The target is the molecular chaperone DnaJ from Opitutae, possibly a single domain of it.

Target sequence: MKKSEIFLPKVAAKPGNMLFRFSLGQALYDEGETTSAIPHLKECANSREDWMLPRILLGKAMLADGQDANAKPILEAALQLAVEQDHDDPAKELRSILADF

Starting minibinder sequence: SEEEELEELEEKLKEQMEIALDRARFLLEDEELYEIFREKVEEMVKRLKEGGLTEESLDEAFDEIFEFLEELLFNGRRRR

Folding the sequences together gives this model.
């Protein structure tokens, strides 16, 4: 059973649970459903200013969806969080992605 | 049969708790927080097997485990 099929009914029943929503958004992204993942990851990022992972995935999903201009400020915010929170590997990846803009 | 239905529920329990543990391993950087979560999952599995495993009790337990994970993640010192 696909992970998105597990989390979709959970999000439907508890739309304010951001771990269910993040899990759904990540599952959709991993399954190649990038357009469908975006609104869920966006809600997660908006729910907490200090949450790095939804911003990374949202930015990557937007790039895959052809929304480069929208992705850039989100990836820049993710890099700032990665640096502030001492996440070296995510910061290195984000710098590489942003160098191509 | 009732035996086959229980075996299917126990397989579903195992699958869902493995999903929860994987989410915790991915989200919690602090090994101490992960160990706390893992112990909570083990206690829940034991409670369900002793107290009656049903589709409803499994669904409620999955929700409860994710609520506990949320508390650990957003009250912990480090997270992804």
């Amino acid at each position: 059973m696909k992970k998105s099929e597990i989390f979709l009914p959970k999000v439907a029943a508890k739309p304010g649970n951001m771990l269910f929503r993040f899990s759904l958004g990540q599952a959709l992204y991993d399954e190649g459903e990038t357009t469908s993942a975006i609104p869920h990851l966006k809600e997660c990022a908006n729910s907490r200013e200090d949450w790095m992972l939804p911003r990374i995935l949202l930015g990557k999903a937007m790039l895959a969806d052809g929304q480069d201009a929208n992705a850039k400020p989100i990836l820049e915010a993710a890099l700032q969080l990665a640096v502030e929170q001492d996440h070296d590997d995510p910061a290195k990846e984000l710098r590489s992605i942003l160098a191509d803009f | 049969s009732e035996e086959e239905e229980l075996e299917e529920l126990e397989e579903k329990l195992k699958e869902q708790m493995e999903i929860a543990l994987d989410r915790a391993r991915f989200l919690l950087e602090d090994e101490e927080l992960y160990e706390i979560f893992r112990e909570k999952v083990e206690e829940m599995v034991k409670r369900l097997k002793e107290g009656g495993l049903t589709e409803e009790s499994l669904d409620e337990a999955f929700d409860e485990i994710f609520e506990f994970l949320e508390e650990l993640l957003f009250n912990g010192r480090r997270r992804r």

All structures and binding effects here are computed predictions, with no experimental measurements behind them.

The mutant carrying F62M and L73M is worth a look, because it is predicted to bind far worse than the starting design, the initial parent. On the binder's third helix, Phe62 lies against target Ile6, Phe7, Lys10 and Phe20, whereas methionine reaches only Lys10. Met73 sits more firmly against target Leu19 and Trp51 than leucine does. Losing the ring's broad hydrophobic contact is the likelier cost, though the edits are not separated.

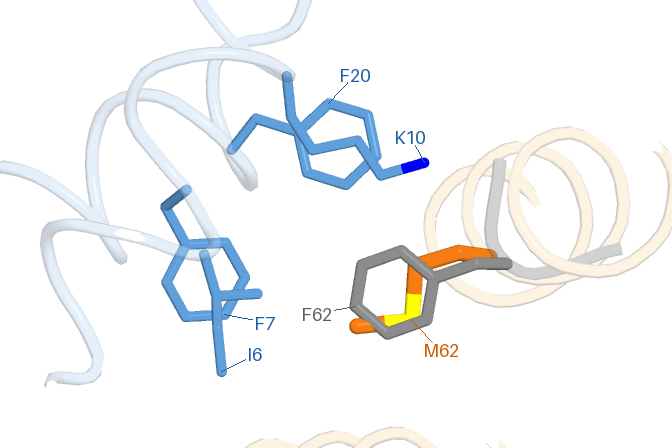
F62M, with the old side chain gray, the new one orange, and target Ile6, Phe7, Lys10 and Phe20 blue. These views use one predicted model apiece and draw its polar contacts as dashes; only those that persist from model to model count as bonds in the text.

For predicted binding, F66M is detrimental. One turn along that helix, Phe66 meets target Phe7 and Phe20. Methionine keeps both and adds Leu19, while binder Arg23 gains contact with Phe7. These contacts do not explain the decline.

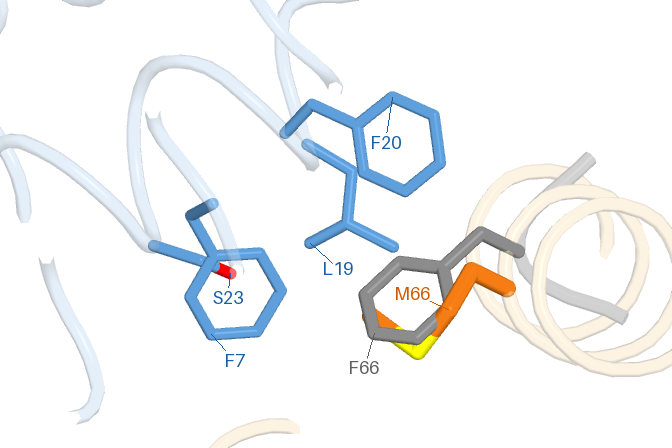
F66M beside target Phe7, Leu19, Phe20 and Ser23.

Quick pass on I19V: it seems binding-neutral in the prediction, and the parent stays. Valine is a carbon shorter than isoleucine but still reaches target Phe7 from the first helix, so either branched side chain appears sufficient.

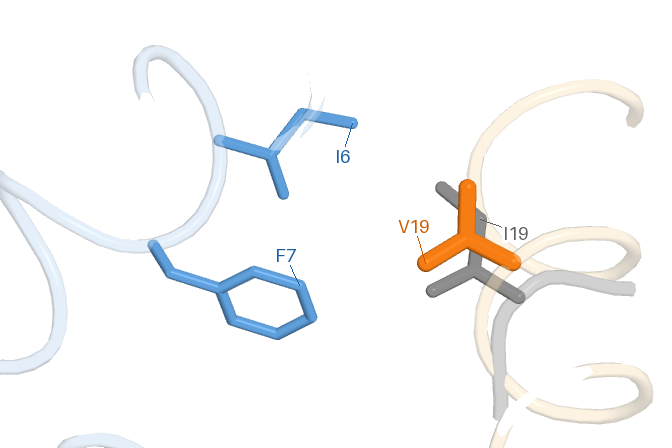
I19V near target Ile6 and Phe7.

Per the model, F66Y with R78Q probably leaves affinity about where it is. Tyr66 keeps target Phe7 and Phe20, adds Leu19 and hydrogen-bonds to Ser23. Binder Arg23, however, loses its own bond to Ser23 and sits near the like-charged target Lys3, so gains and losses may cancel. Loop position 78 has no lasting target contact in either form. Neither edit is kept.

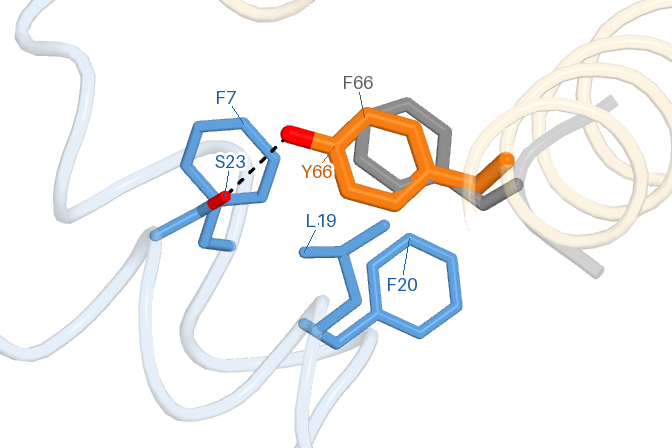
F66Y among target Phe7, Leu19, Phe20 and Ser23.

In the F26T mutant, predicted recognition of the target is better. Phe26, on the first helix, rests against target Phe22, Gln26 and Leu53, while threonine only grazes the last two. Elsewhere, binder Ile19 gains target Lys3 and binder Arg23 gains Phe7, though the Arg23 bond to Ser23 and binder Glu70's contact with Leu19 disappear. Removing the bulky ring may let the helix settle more favorably. This mutant becomes the parent.

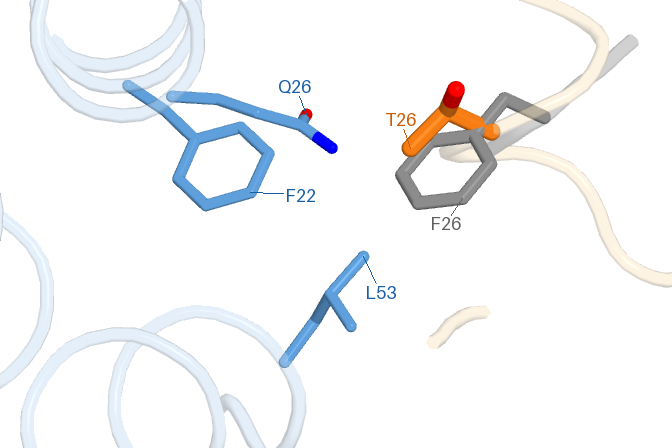
F26T facing target Phe22, Gln26 and Leu53.

The pairing of L27I and F62Y is worth a look, because it impairs modelled binding. Ile27, on the first helix, touches target Leu19 and Phe22 just as leucine does. Tyr62 retains target Lys10 but gives up Ile6 and Phe7. The added hydroxyl may suit that hydrophobic patch poorly, though the isoleucine could also contribute.

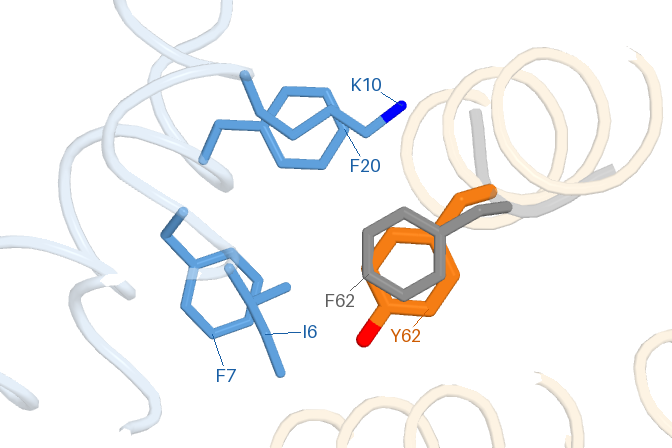
F62Y with target Ile6, Phe7, Lys10 and Phe20.

For computed binding, F62L with E67G is severely detrimental. Leu62 also loses target Ile6 and Phe7. Glycine removes the salt bridge from binder Glu67 to target Lys14 and, being flexible, may weaken the third helix. The backbone bond between binder Arg80 and target Leu53 goes too. Either edit could account for the drop.

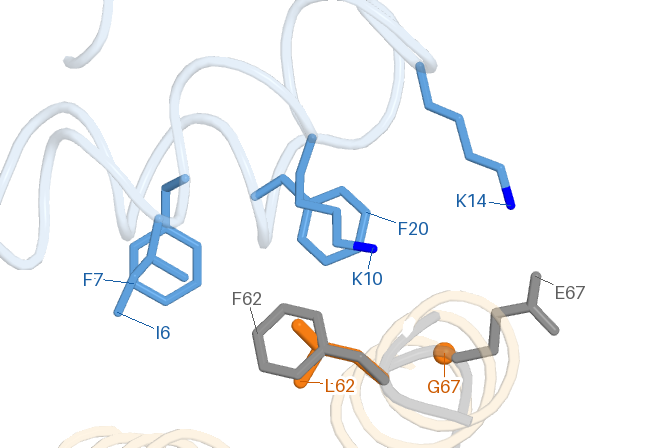
F62L and E67G near target Ile6, Phe7, Lys10, Lys14 and Phe20.

Quick pass on F62W with E67D: it seems to hurt predicted binding badly. Trp62 keeps target Ile6, Phe7 and Lys10 and adds Phe20, but the shorter Asp67 only brushes Lys14 and Asn17, forming no salt bridge. That suggests glutamate's reach matters, although the larger ring may carry a cost of its own.

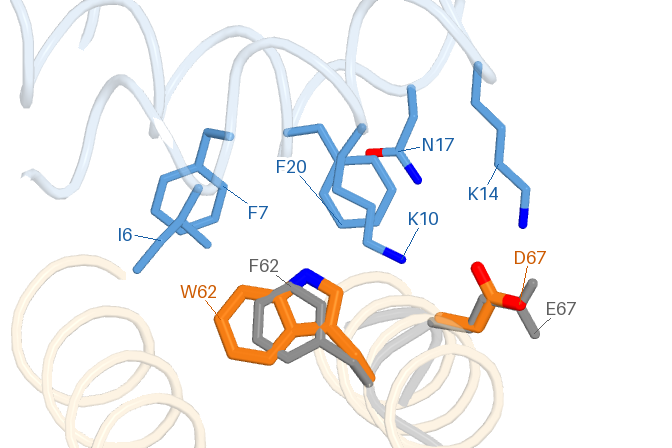
F62W and E67D near target Ile6, Phe7, Lys10, Lys14, Asn17 and Phe20.

Per the model, D63E with R80M probably lowers affinity. On the third helix, the longer Glu63 trades a salt bridge with target Lys10 for one with Lys14, already paired with binder Glu67, and touches Phe20. At the binder's C-terminus, Met80 loses arginine's contact and backbone hydrogen bond with target Leu53. Both a shifted charge pair and a released tail are plausible causes.

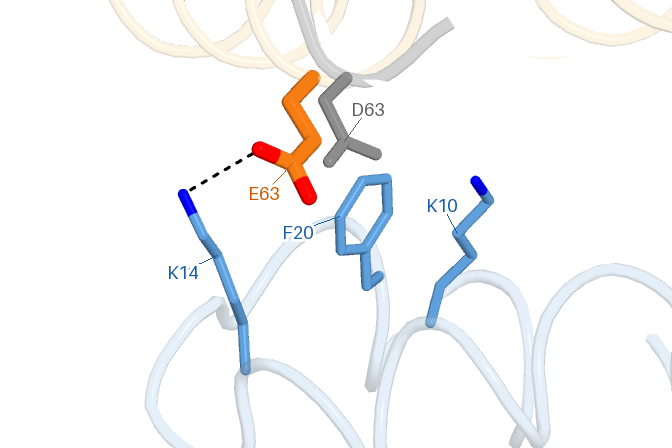
D63E beside target Lys10, Lys14 and Phe20.

In the L73A mutant, computed recognition of the target is intact, and the parent stands. Leu73, late in the third helix, only skims target Leu19 and Trp51, so little seems lost when alanine falls short of both.

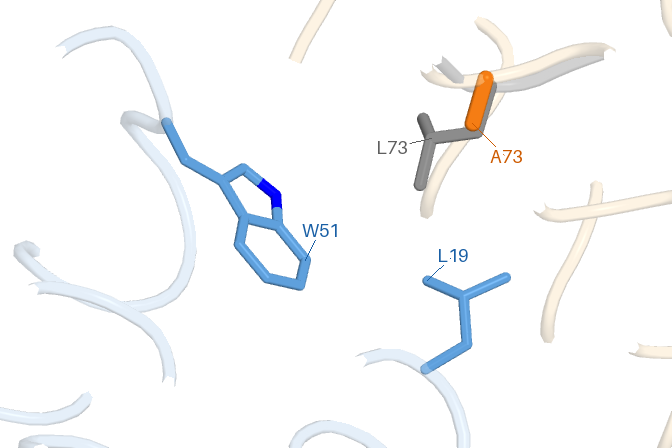
L73A opposite target Leu19 and Trp51.

The combination of R23F and F74Y is worth a look, because it greatly impairs predicted binding. Phe23 stays against target Phe7 and Ser23 but cannot make arginine's hydrogen bond to Gln26. On the third helix, Tyr74 loses the contacts phenylalanine makes with target Arg48 and Trp51, and binder Arg79 loses its salt bridge to Asp50. With both helices affected, neither edit can be singled out.

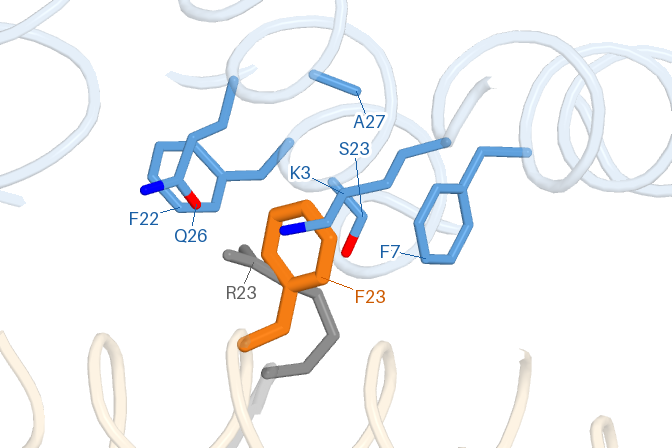
R23F near target Lys3, Phe7, Phe22, Ser23 and Gln26.

For modelled binding, E2A with F66M is beneficial, and this mutant becomes the parent. Position 2, at the start of the first helix, stays clear of the target, and Met66 touches target Phe7, Leu19 and Phe20 just as phenylalanine does in this background. The gains lie elsewhere: binder Glu70 hydrogen-bonds to target Asn17, binder Leu73 meets Leu19, and binder Arg79 meets Trp51, while binder Ile19 and Leu27 lose Lys3 and Leu19, respectively. Since F66M alone is unfavorable in the starting design, the benefit may depend on Thr26, Ala2 or both.

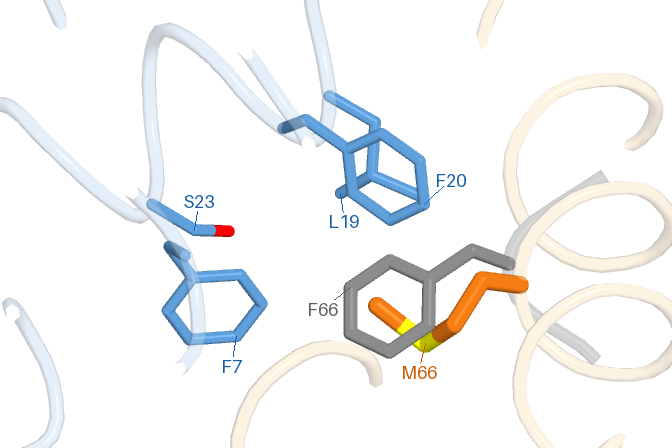
F66M next to target Phe7, Leu19, Phe20 and Ser23.

Quick pass on F62M with R79I: it seems to hurt computed binding. Phe62 touches only target Lys10 in this parent, and methionine loses even that, while the salt bridges from binder Asp59 and Asp63 to Lys10 vanish. In the tail, Ile79 keeps target Trp51 and avoids arginine's repulsion with Arg48, but cannot pair with Asp50. Lost polar partners at both sites may explain the decline.

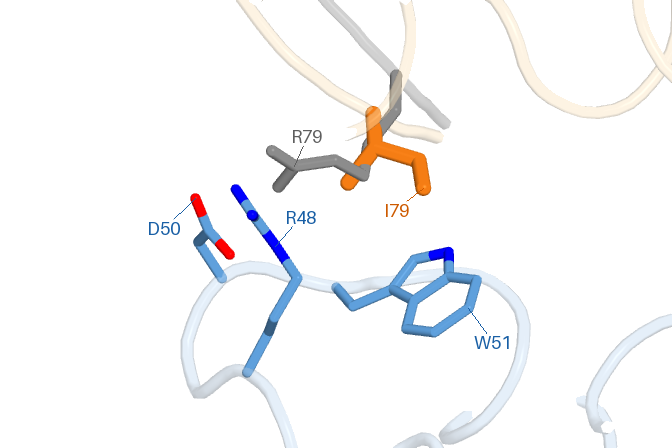
R79I beside target Arg48, Asp50 and Trp51.

Per the model, L27F probably lowers affinity sharply. Leucine touches target Phe22, and phenylalanine extends this to Leu19, Trp51 and Leu53. Binder Met66, however, loses target Phe7 and Leu19. The ring may act as a wedge, gaining local contact while disturbing the third helix's fit.

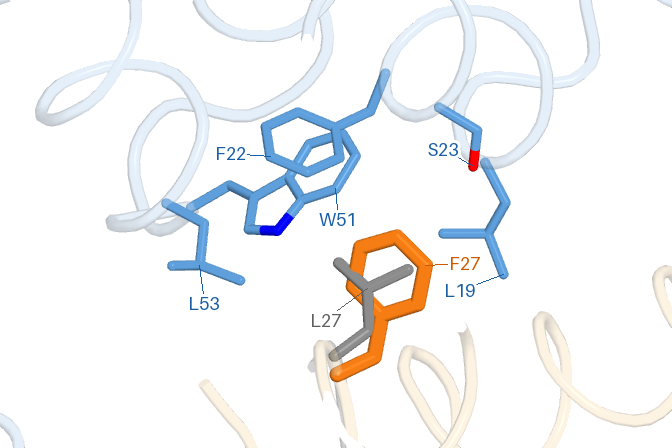
L27F among target Leu19, Phe22, Ser23, Trp51 and Leu53.

In the mutant with E67Y and L69H, predicted recognition is far poorer, and the model cannot place the binder reliably. The new contacts are therefore unknown. In the parent, Glu67 pairs with target Lys14 and Leu69 lies against target Leu19. Tyrosine lacks the charge for the first role, and histidine is probably too polar for the second.

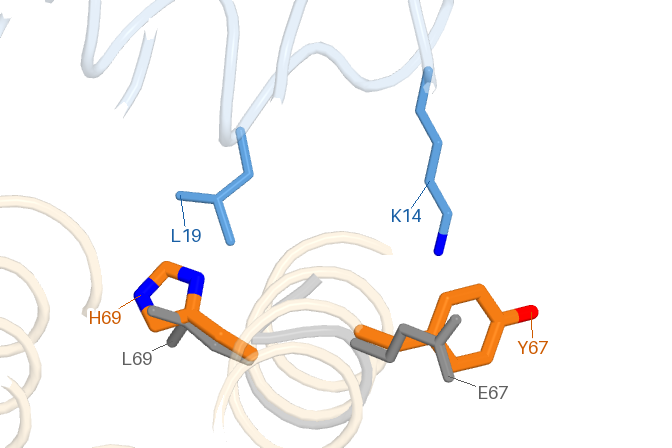
E67Y and L69H, overlaid on the parent's pose, with target Lys14 and Leu19.

E39D is worth a look, because it doesn't move predicted binding. This second-helix position lies away from the target with either acid, and the edit preserves its charge. The parent is retained.

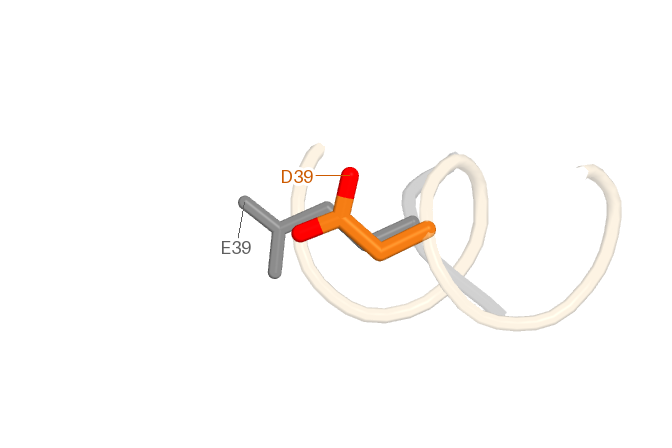
E39D, with no target residue close enough to be drawn.

For predicted binding, R23P with L27Q is strongly detrimental. Pro23 gives up arginine's contact with target Phe7 and its hydrogen bond to Gln26, and proline tends to disrupt a helix. Gln27 keeps target Phe22, reaches Leu53 and hydrogen-bonds to Trp51, but binder Arg79 loses its salt bridge to Asp50. The proline is a natural suspect, though it is not tested alone.

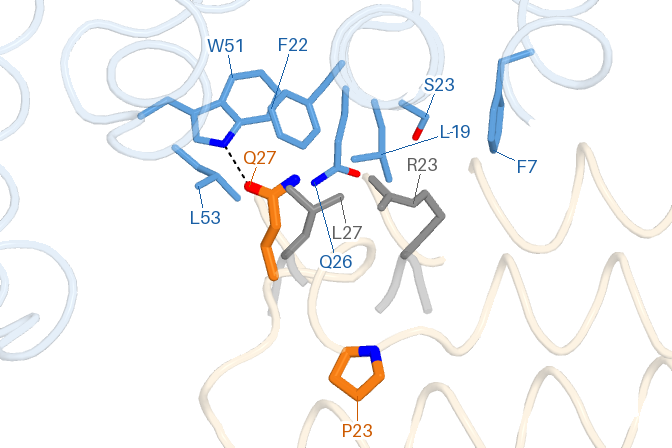
R23P and L27Q near target Phe7, Phe22, Gln26, Trp51 and Leu53.

Quick pass on E29M: it seems to hurt modelled binding a great deal. In the loop after the first helix, Glu29 hydrogen-bonds to target His87. Methionine touches His87, Met52 and Leu53 without that bond, and binder Arg79 loses target Asp50 and Trp51. The hydrophobic side chain may rearrange this corner at the tail's expense.

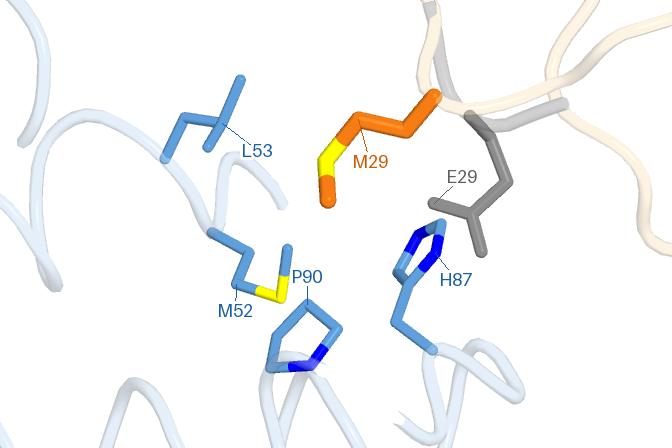
E29M, with the parent overlaid on the new pose, near target Met52, Leu53, His87 and Pro90.

Per the model, L28A with R79Y probably boosts affinity. Loop position 28 makes no persistent target contact before or after. Tyr79 lies against target Arg48, Asp50 and Trp51 and hydrogen-bonds to Asp50, without placing a positive charge beside Arg48. Binder Arg77 takes over the salt bridge to Asp50, and binder Leu27 gains Trp51. Tyrosine plausibly suits this mixed charged and aromatic surface, though Ala28 may share the credit. The gain comes despite losing binder Glu29's bond to His87, so that bond alone is unlikely to explain E29M. Both edits are kept.

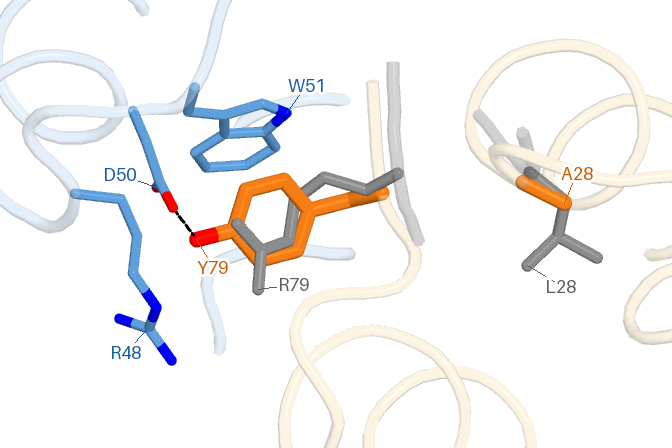
R79Y and L28A, with target Arg48, Asp50 and Trp51.

This last mutant is the best design overall. It carries E2A, F26T, L28A, F66M and R79Y, has a confidently modelled interface, and is predicted to bind far better than the start.

Final sequence: SAEEELEELEEKLKEQMEIALDRARTLAEDEELYEIFREKVEEMVKRLKEGGLTEESLDEAFDEIMEFLEELLFNGRRYR

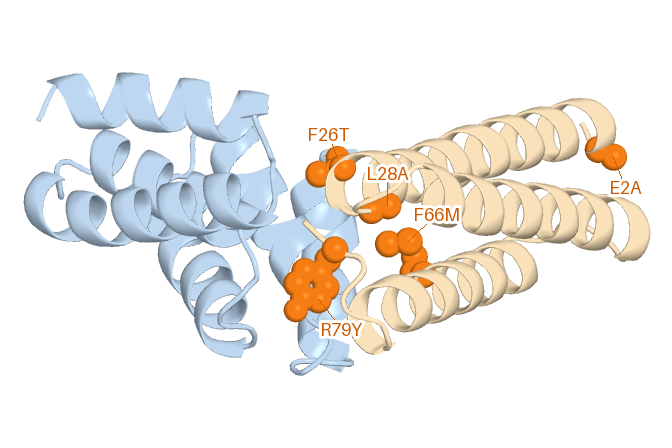
The final complex, with the target pale blue, the binder pale orange, and side chains that differ from the start as orange spheres.

The predictions favor hydrophobic side chains across target Ile6, Phe7, Leu19 and Phe20: isoleucine or valine at binder position 19, phenylalanine at 62, leucine at 69, and methionine or an aromatic at 66, depending on background. Beside these, they favor acids at 59, 63 and 67 for target Lys10 and Lys14, with Glu67 long enough to reach the latter. Every mutant replacing Phe62 or Glu67 fares worse, although each carries a second edit.

On the first helix, the predictions favor Asp22 paired with target Lys3, Arg23 bonded to target Gln26, a small residue such as threonine at 26, and leucine at 27. Around target Arg48, Asp50 and Trp51, the preferred arrangement is aromatic Phe74 and Tyr79 with Arg77 supplying the charge, while Arg80 holds target Leu53 through the backbone.

The changes to avoid are bulky rings at 26 or 27, methionine at 29, proline or glycine in the contacting helices, and edits that strip the target's charged residues of their partners. Added contact at one position is a poor guide to predicted binding when it loosens the interface elsewhere.